Q: The target is a phosphopantetheine-binding protein from Burkholderiales: MNTNAFDPKGLSSEEISLEIQDWLVRHIGDLLSLPVDKVPVDAPFDRYGLDSAAAVGMIGDLGDWLGKTLEPTLPYDYPTAQQLADHLAAVIADAPVHSESPALSTT

The starting nanobody, numbered sequentially, is: QVQLVESGGGLVQPGGSLRLSCAASGFTSRLYDLAWFRQAPGKEREGVSWLYTLSDKTTYVDSVKDRFTISRHNANNTVYLQMNMLKPEDTAIYYCAAGRRLYFATEPEDYKYWGQGTQVTVSS

Here is the predicted structure of the unmutated complex.
Amino acid sequence: MNTNAFDPKGLSSEEISLEIQDWLVRHIGDLLSLPVDKVPVDAPFDRYGLDSAAAVGMIGDLGDWLGKTLEPTLPYDYPTAQQLADHLAAVIADAPVHSESPALSTT
Amino acid sequence: QVQLVESGGGLVQPGGSLRLSCAASGFTSRLYDLAWFRQAPGKEREGVSWLYTLSDKTTYVDSVKDRFTISRHNANNTVYLQMNMLKPEDTAIYYCAAGRRLYFATEPEDYKYWGQGTQVTVSS
Repeated sequence: MNTNAFDPKGLSSEEISLEIQDWLVRHIGDLLSLPVDKVPVDAPFDRYGLDSAAAVGMIGDLGDWLGKTLEPTLPYDYPTAQQLADHLAAVIADAPVHSESPALSTT
Repeated sequence: QVQLVESGGGLVQPGGSLRLSCAASGFTSRLYDLAWFRQAPGKEREGVSWLYTLSDKTTYVDSVKDRFTISRHNANNTVYLQMNMLKPEDTAIYYCAAGRRLYFATEPEDYKYWGQGTQVTVSS
């Protein structure tokens, strides 16, 4: 099923983070058989049962949804859904998609 | 820019009803948890009703259960609070708030965006 590939156009950094948090919560909830309102966005992943293999798989799936290759070590650097989403949102919002057009590539 | 604007407050007799509206603009409302808080003179701001966006779950403080109903109309980015069987104890300034969910996000500190408030007065 098509889950509507992520499109950051028109979203603020905060809203990009919220989209990623929503994806993470649904993904983790499915993995752990938890309702979305029981997935803690501000607790470390390992505290509520997300093991290392599941975290690596989650990062792969997240990368597929975002259209990006993500380092599988990200959950160690950003160990909560909120921290991970905030980091990725900052990266996506800083990407040169809005201002650095191909005009510079003719040089 | 996120903006929340409440309306629909007023003076009402005990047993009466009011419907509060909160018009939201400048954000994608489906991404935020929404809530109503109230503050009576000389008291701390307290939560009244919450709408959690991912689950569509609604919750209420015990004193308003079965009398108040929170709802959202996504097409016009508006949150409503239907208040029935109003009591003098419901007299307060009512605030609309928006934030991104925390586990059990019930406290004012959990909410980032706030309206200016609308006065509800229940008096015989």

A: All structures and binding effects here come from computation, not measurement.

Q: The first step is Ser29Ile in the binder's CDR1, where serine has no steady target contact. What happens?

A: Predicted affinity increases, and this design becomes the parent. Isoleucine makes no lasting contact either, so the contacts don't explain the gain.

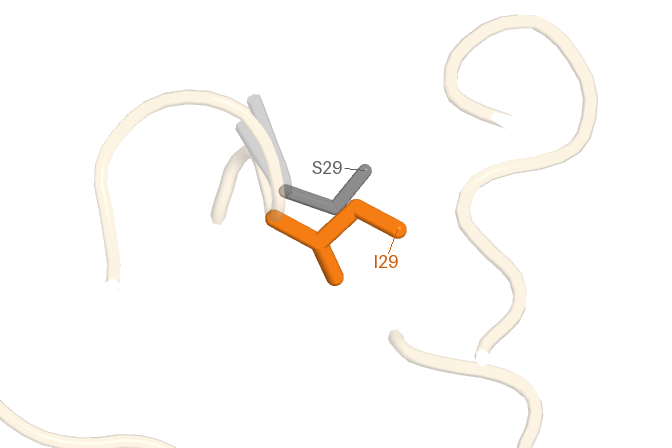
Ser29Ile, with no target residue nearby; close-ups show old side chains gray, new ones orange and target residues blue. In every panel, a dashed line is a polar contact in that particular model; a bond that most other predictions lack is treated as absent in the text.

Q: Binder Arg30 forms a salt bridge with target Glu19. What about Arg30His?

A: Predicted affinity decreases sharply, leaving no reliable pose. Histidine is shorter and mostly neutral, so it probably cannot keep the bridge.

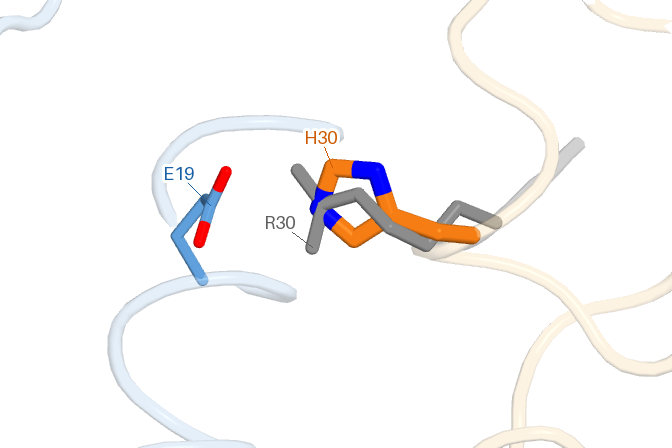
Arg30His beside target Glu19.

Q: Next are Ser55Phe in CDR2 and Tyr103Phe in CDR3. Both old residues rest against target Asp37; the tyrosine also hydrogen-bonds to its backbone and touches target Lys38.

A: The pair brings a large decrease in predicted affinity and an uncertain placement. Added bulk at 55 or the missing hydroxyl at 103 could be responsible.

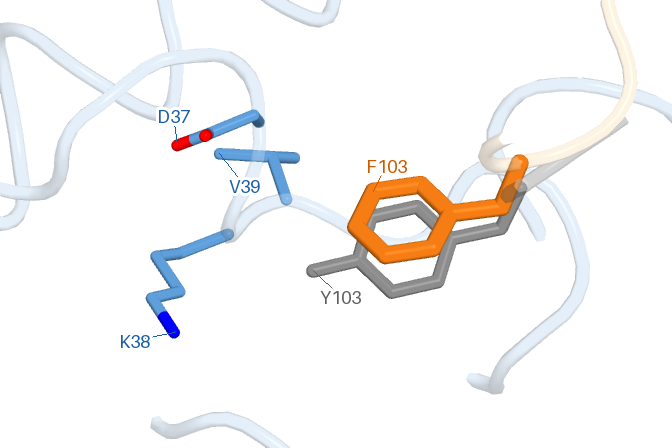
Tyr103Phe near target Asp37, Lys38 and Val39.

Q: And Arg101Asn with Tyr113Glu? In CDR3, the arginine touches target Leu18 and pairs with Asp22, while the tyrosine hydrogen-bonds to target Glu14.

A: Predicted affinity decreases steeply, with no dependable pose. Together they make the binder more negative, which likely suits this acidic surface poorly.

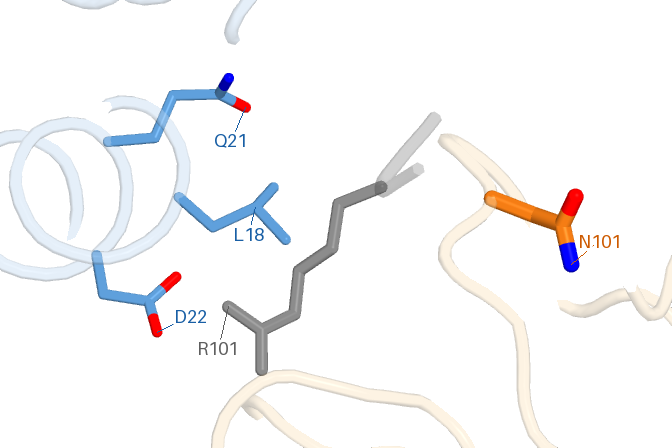
Arg101Asn near target Leu18, Gln21 and Asp22.

Q: What of Leu31Met, Ser55Leu and Arg100Ser? On the target, the leucine lies against Glu15, Leu18 and Glu19, the serine meets Asp37, and the arginine bonds with Ser17 and Asp86.

A: There is a large decrease in predicted affinity, and the binder finds no clear position. Losing the Asp86 salt bridge is one plausible cause among several.

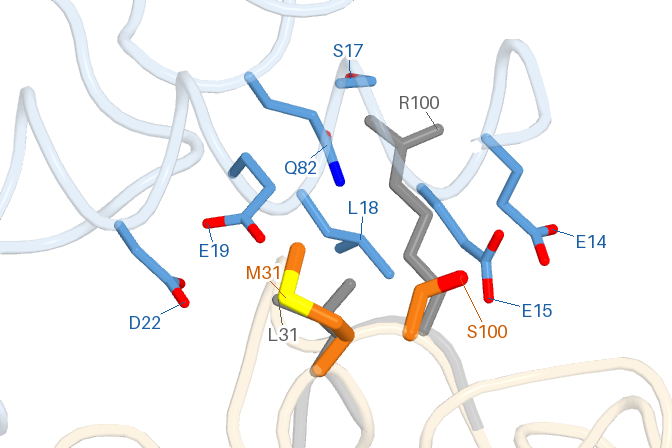
Leu31Met and Arg100Ser, overlaid on the parent's pose, near target Ser17, Leu18 and Glu19.

Q: Lys112 in CDR3 makes a salt bridge to target Glu14. How does Lys112Leu fare?

A: Predicted affinity decreases greatly, and the pose is unresolved. Leucine cannot pair with a carboxylate, suggesting that this parent depends on the charge.

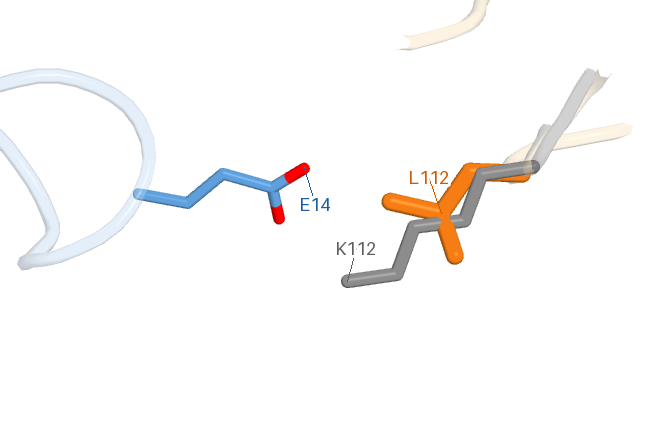
Lys112Leu beside target Glu14.

Q: Now come Tyr32Pro, Ser55Thr and Arg100Ala. The CDR1 tyrosine hydrogen-bonds to target Glu14 and lies along Glu14, Glu15 and Leu18; the other two have the partners just described.

A: A steep decrease in predicted affinity follows, without a trustworthy pose. Two hydrogen-bonding side chains disappear and proline may distort the loop, but these effects cannot be separated.

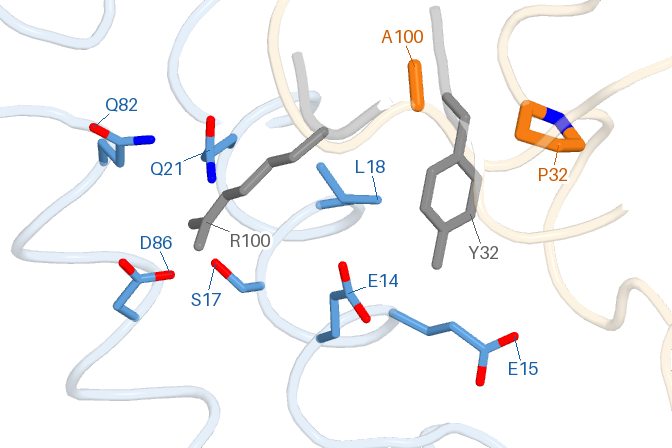
Arg100Ala and Tyr32Pro near target Glu14, Ser17, Leu18 and Asp86.

Q: Leu54 in CDR2 nestles against target Asp22, Val25 and Val36. What does Leu54Asp do?

A: It sharply decreases predicted affinity, and no convincing complex forms. A carboxylate is probably unwelcome beside two valines and another acid.

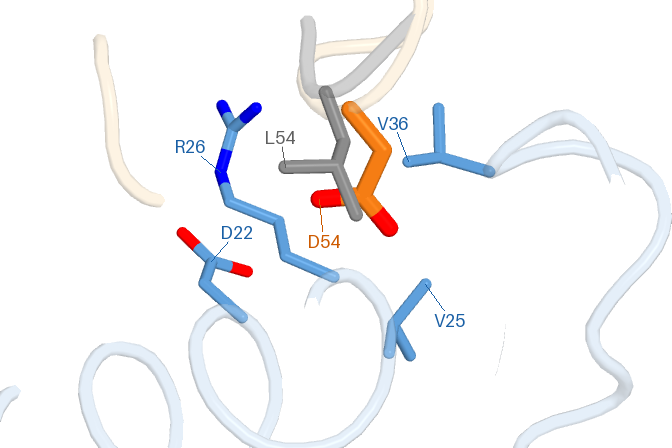
Leu54Asp, overlaid on the parent's pose, near target Asp22, Val25 and Val36.

Q: What about Thr53Ser, Lys57Glu and Glu107Asp? Only the CDR2 lysine has a steady contact, a salt bridge to target Asp37.

A: Predicted affinity decreases heavily, leaving the placement in doubt. Charge reversal opposite Asp37 is the likeliest cause, though it is not tested alone.

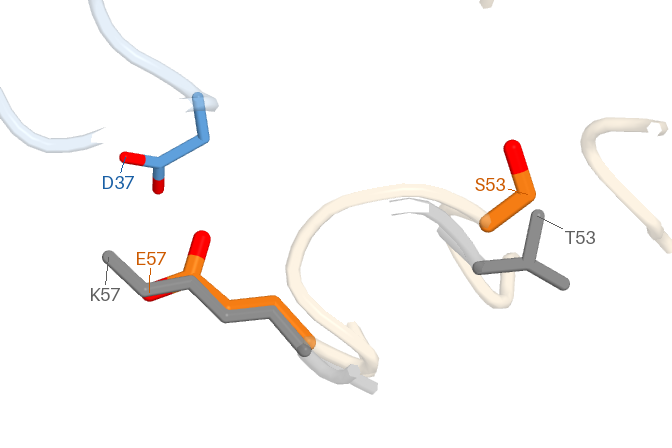
Lys57Glu and Thr53Ser, with target Asp37.

Q: Take Leu31Phe with Leu102Phe. Binder Leu31 sits on the target helix around Leu18, while Leu102 in CDR3 only grazes target Gln82.

A: The decrease in predicted affinity is large, with no settled pose. Either ring may be too bulky for its site.

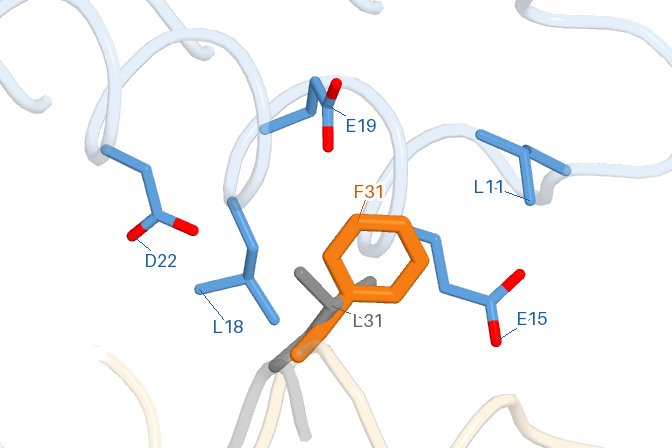
Leu31Phe near target Glu15, Leu18 and Glu19.

Q: And Leu31Tyr with Tyr103Glu, where the old residues touch that helix and target Asp37 and Lys38, respectively?

A: Predicted affinity decreases sharply, and the modelled placement is unreliable. The ring could crowd the helix, or glutamate could repel Asp37.

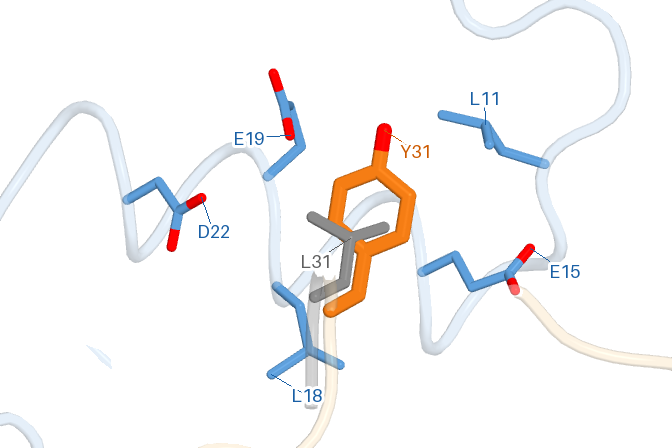
Leu31Tyr near target Glu15, Leu18 and Glu19.

Q: What does Tyr32Gln do alone, given the tyrosine's contacts with target Glu14, Glu15 and Leu18?

A: Predicted affinity decreases. Glutamine merely brushes Leu18, and the Glu14 hydrogen bond is gone. Binder Arg100 shifts from target Asp86 to Asp22 and Leu18, while binder Arg101 loses Asp22. The ring seems both to grip the helix and to help position CDR3.

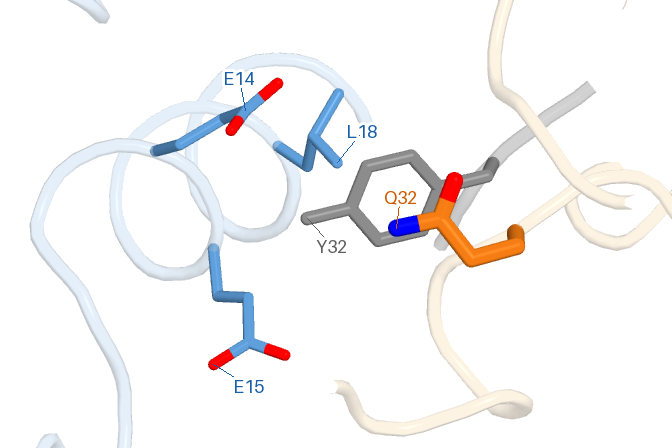
Tyr32Gln near target Glu14, Glu15 and Leu18.

Q: Next is Leu31Phe with Leu102Tyr, replacing the leucines beside target Leu18 and Gln82.

A: Predicted affinity decreases greatly, with no credible pose. Every replacement of binder Leu31 has accompanied a loss, hinting at a snug fit, but each has had company.

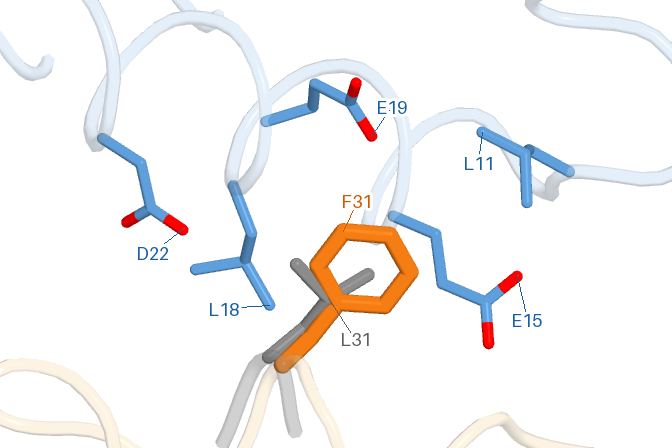
Leu31Phe beside target Glu15, Leu18 and Glu19.

Q: How about Arg30Met, Tyr32Gln and Leu102Pro? The old residues meet target Glu19, the Glu14 region and, faintly, Gln82.

A: The result is a large decrease in predicted affinity and an undefined pose. It exceeds the loss from Tyr32Gln alone, so removing the Glu19 bridge or adding proline probably contributes.

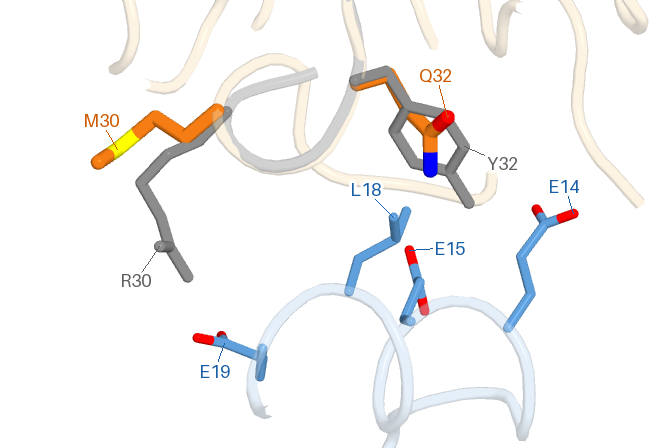
Tyr32Gln and Arg30Met, overlaid on the parent's pose, near target Glu14, Leu18 and Glu19.

Q: Consider Thr28Lys and Leu54Ile. The CDR1 threonine makes a backbone hydrogen bond with target Glu15; the leucine touches target Asp22, Val25 and Val36.

A: Predicted affinity increases, and both replacements enter the parent. Lysine keeps the backbone bond and reaches target Leu11; isoleucine keeps leucine's partners and adds target Arg26. Extra packing or positive charge may help, but neither replacement can take sole credit.

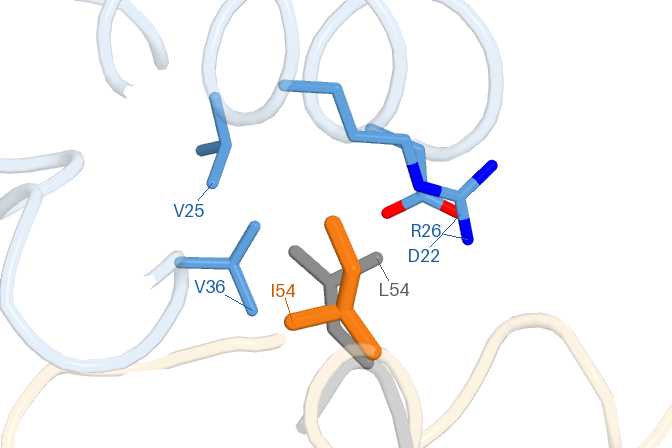
Leu54Ile among target Asp22, Val25, Arg26 and Val36.

Q: What about Phe27Asn, Arg101His and Tyr103Pro? In this parent, the CDR1 phenylalanine skims target Glu15, the arginine pairs with target Asp22, and the tyrosine rests on target Pro40.

A: Together they increase predicted affinity and are carried forward. Asparagine hydrogen-bonds to target Ser12 and Glu14 and touches Glu15. Histidine makes a backbone hydrogen bond with target Gln21, and proline lightly meets the stretch around Pro40.

Binder Gln1 gains a backbone bond to target Glu14, and binder Arg100 gains target Gln21 and Gln82. A few packing contacts go, including binder Lys28 with target Leu11. The new hydrogen bonds plausibly outweigh these and the lost salt bridge.

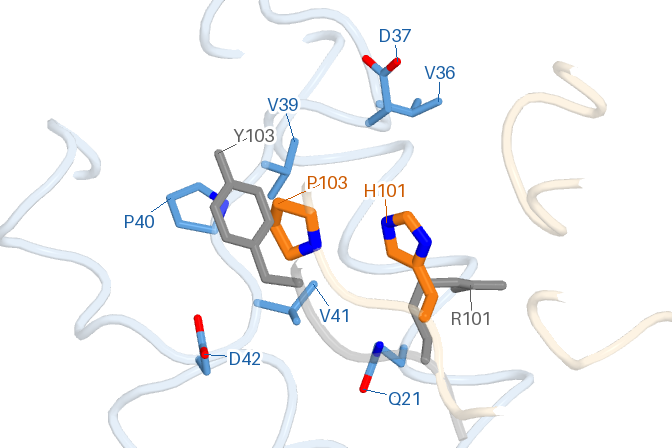
Arg101His and Tyr103Pro near target Gln21, Asp37 and Pro40.

Q: What if Ile54Leu and His101Arg restore two original residues? Isoleucine now covers target Asp22, Val25, Arg26 and Val36, with a backbone bond to Arg26, while histidine bonds to target Gln21.

A: Predicted affinity is essentially unchanged, so the parent stays. Leucine loses Arg26 and binder Arg100 loses Gln21 and Gln82, but salt bridges return from binder Arg101 to Asp22 and binder Lys112 to Glu14. The exchanges apparently balance.

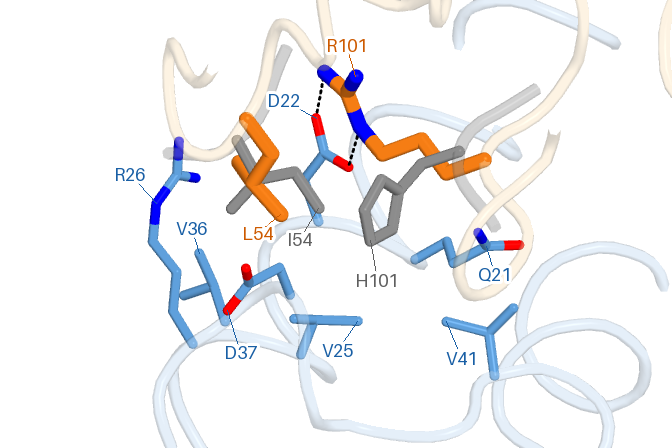
Ile54Leu and His101Arg near target Gln21, Asp22, Val25 and Arg26.

Q: And Asn27Phe, Lys28Leu and Ile54Leu? Asparagine bonds to target Ser12 and Glu14, lysine has its backbone bond to target Glu15, and isoleucine covers the Val25 patch.

A: Predicted affinity decreases, and the binder docks differently. Phenylalanine hovers near target Asp22, Arg26, Val36 and Asp37, binder Leu28 meets target Val25 and Asp37, and binder Leu54 moves to target Glu14 and Leu18. Leucine at 54 was tolerated before, so the loss of polar CDR1 side chains is the likelier cause.

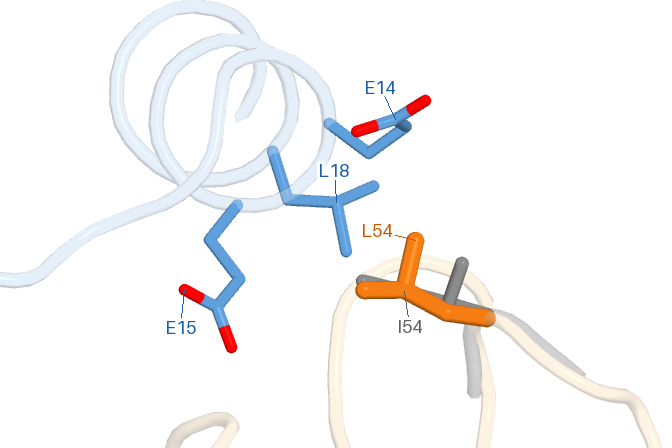
Ile54Leu, with the old binder overlaid on the new pose, near target Glu14, Glu15 and Leu18.

Q: Which design is best overall?

A: It carries Phe27Asn, Thr28Lys, Ser29Ile, Leu54Ile, Arg101His and Tyr103Pro. Its predicted affinity is far above the start's, with moderate confidence in the interface. Its sequence is: QVQLVESGGGLVQPGGSLRLSCAASGNKIRLYDLAWFRQAPGKEREGVSWLYTISDKTTYVDSVKDRFTISRHNANNTVYLQMNMLKPEDTAIYYCAAGRHLPFATEPEDYKYWGQGTQVTVSS

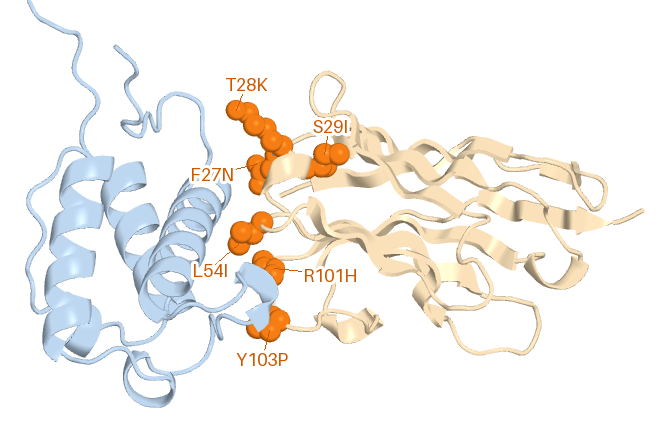
The final complex, with the target pale blue, the binder pale orange and the replaced side chains as orange spheres.

Q: What does this target want from a binder?

A: The predictions favor positive and hydrogen-bonding side chains against its acidic surface. Binder Arg30, Lys57 and Arg100 pair with target Glu19, Asp37 and Asp86, while binder Asn27, Tyr32 and Tyr113 hydrogen-bond to target Glu14. Lysine at binder 112 also looks worth keeping, although its bridge comes and goes.

For packing, they favor binder Leu31 and Tyr32 over target Leu18, and isoleucine or leucine at binder 54 against target Val25 and Val36. Binder Phe104 rests on target Lys38, but is untested. Binder positions 101 and 103 can change in the right combination.

They disfavor an acid at binder 54, histidine at 30, leucine at 112 and glutamine at 32. With less certainty, since these come only in combinations, they also disfavor other added acids, rings at 31, larger residues at 55 and the removal of Arg100.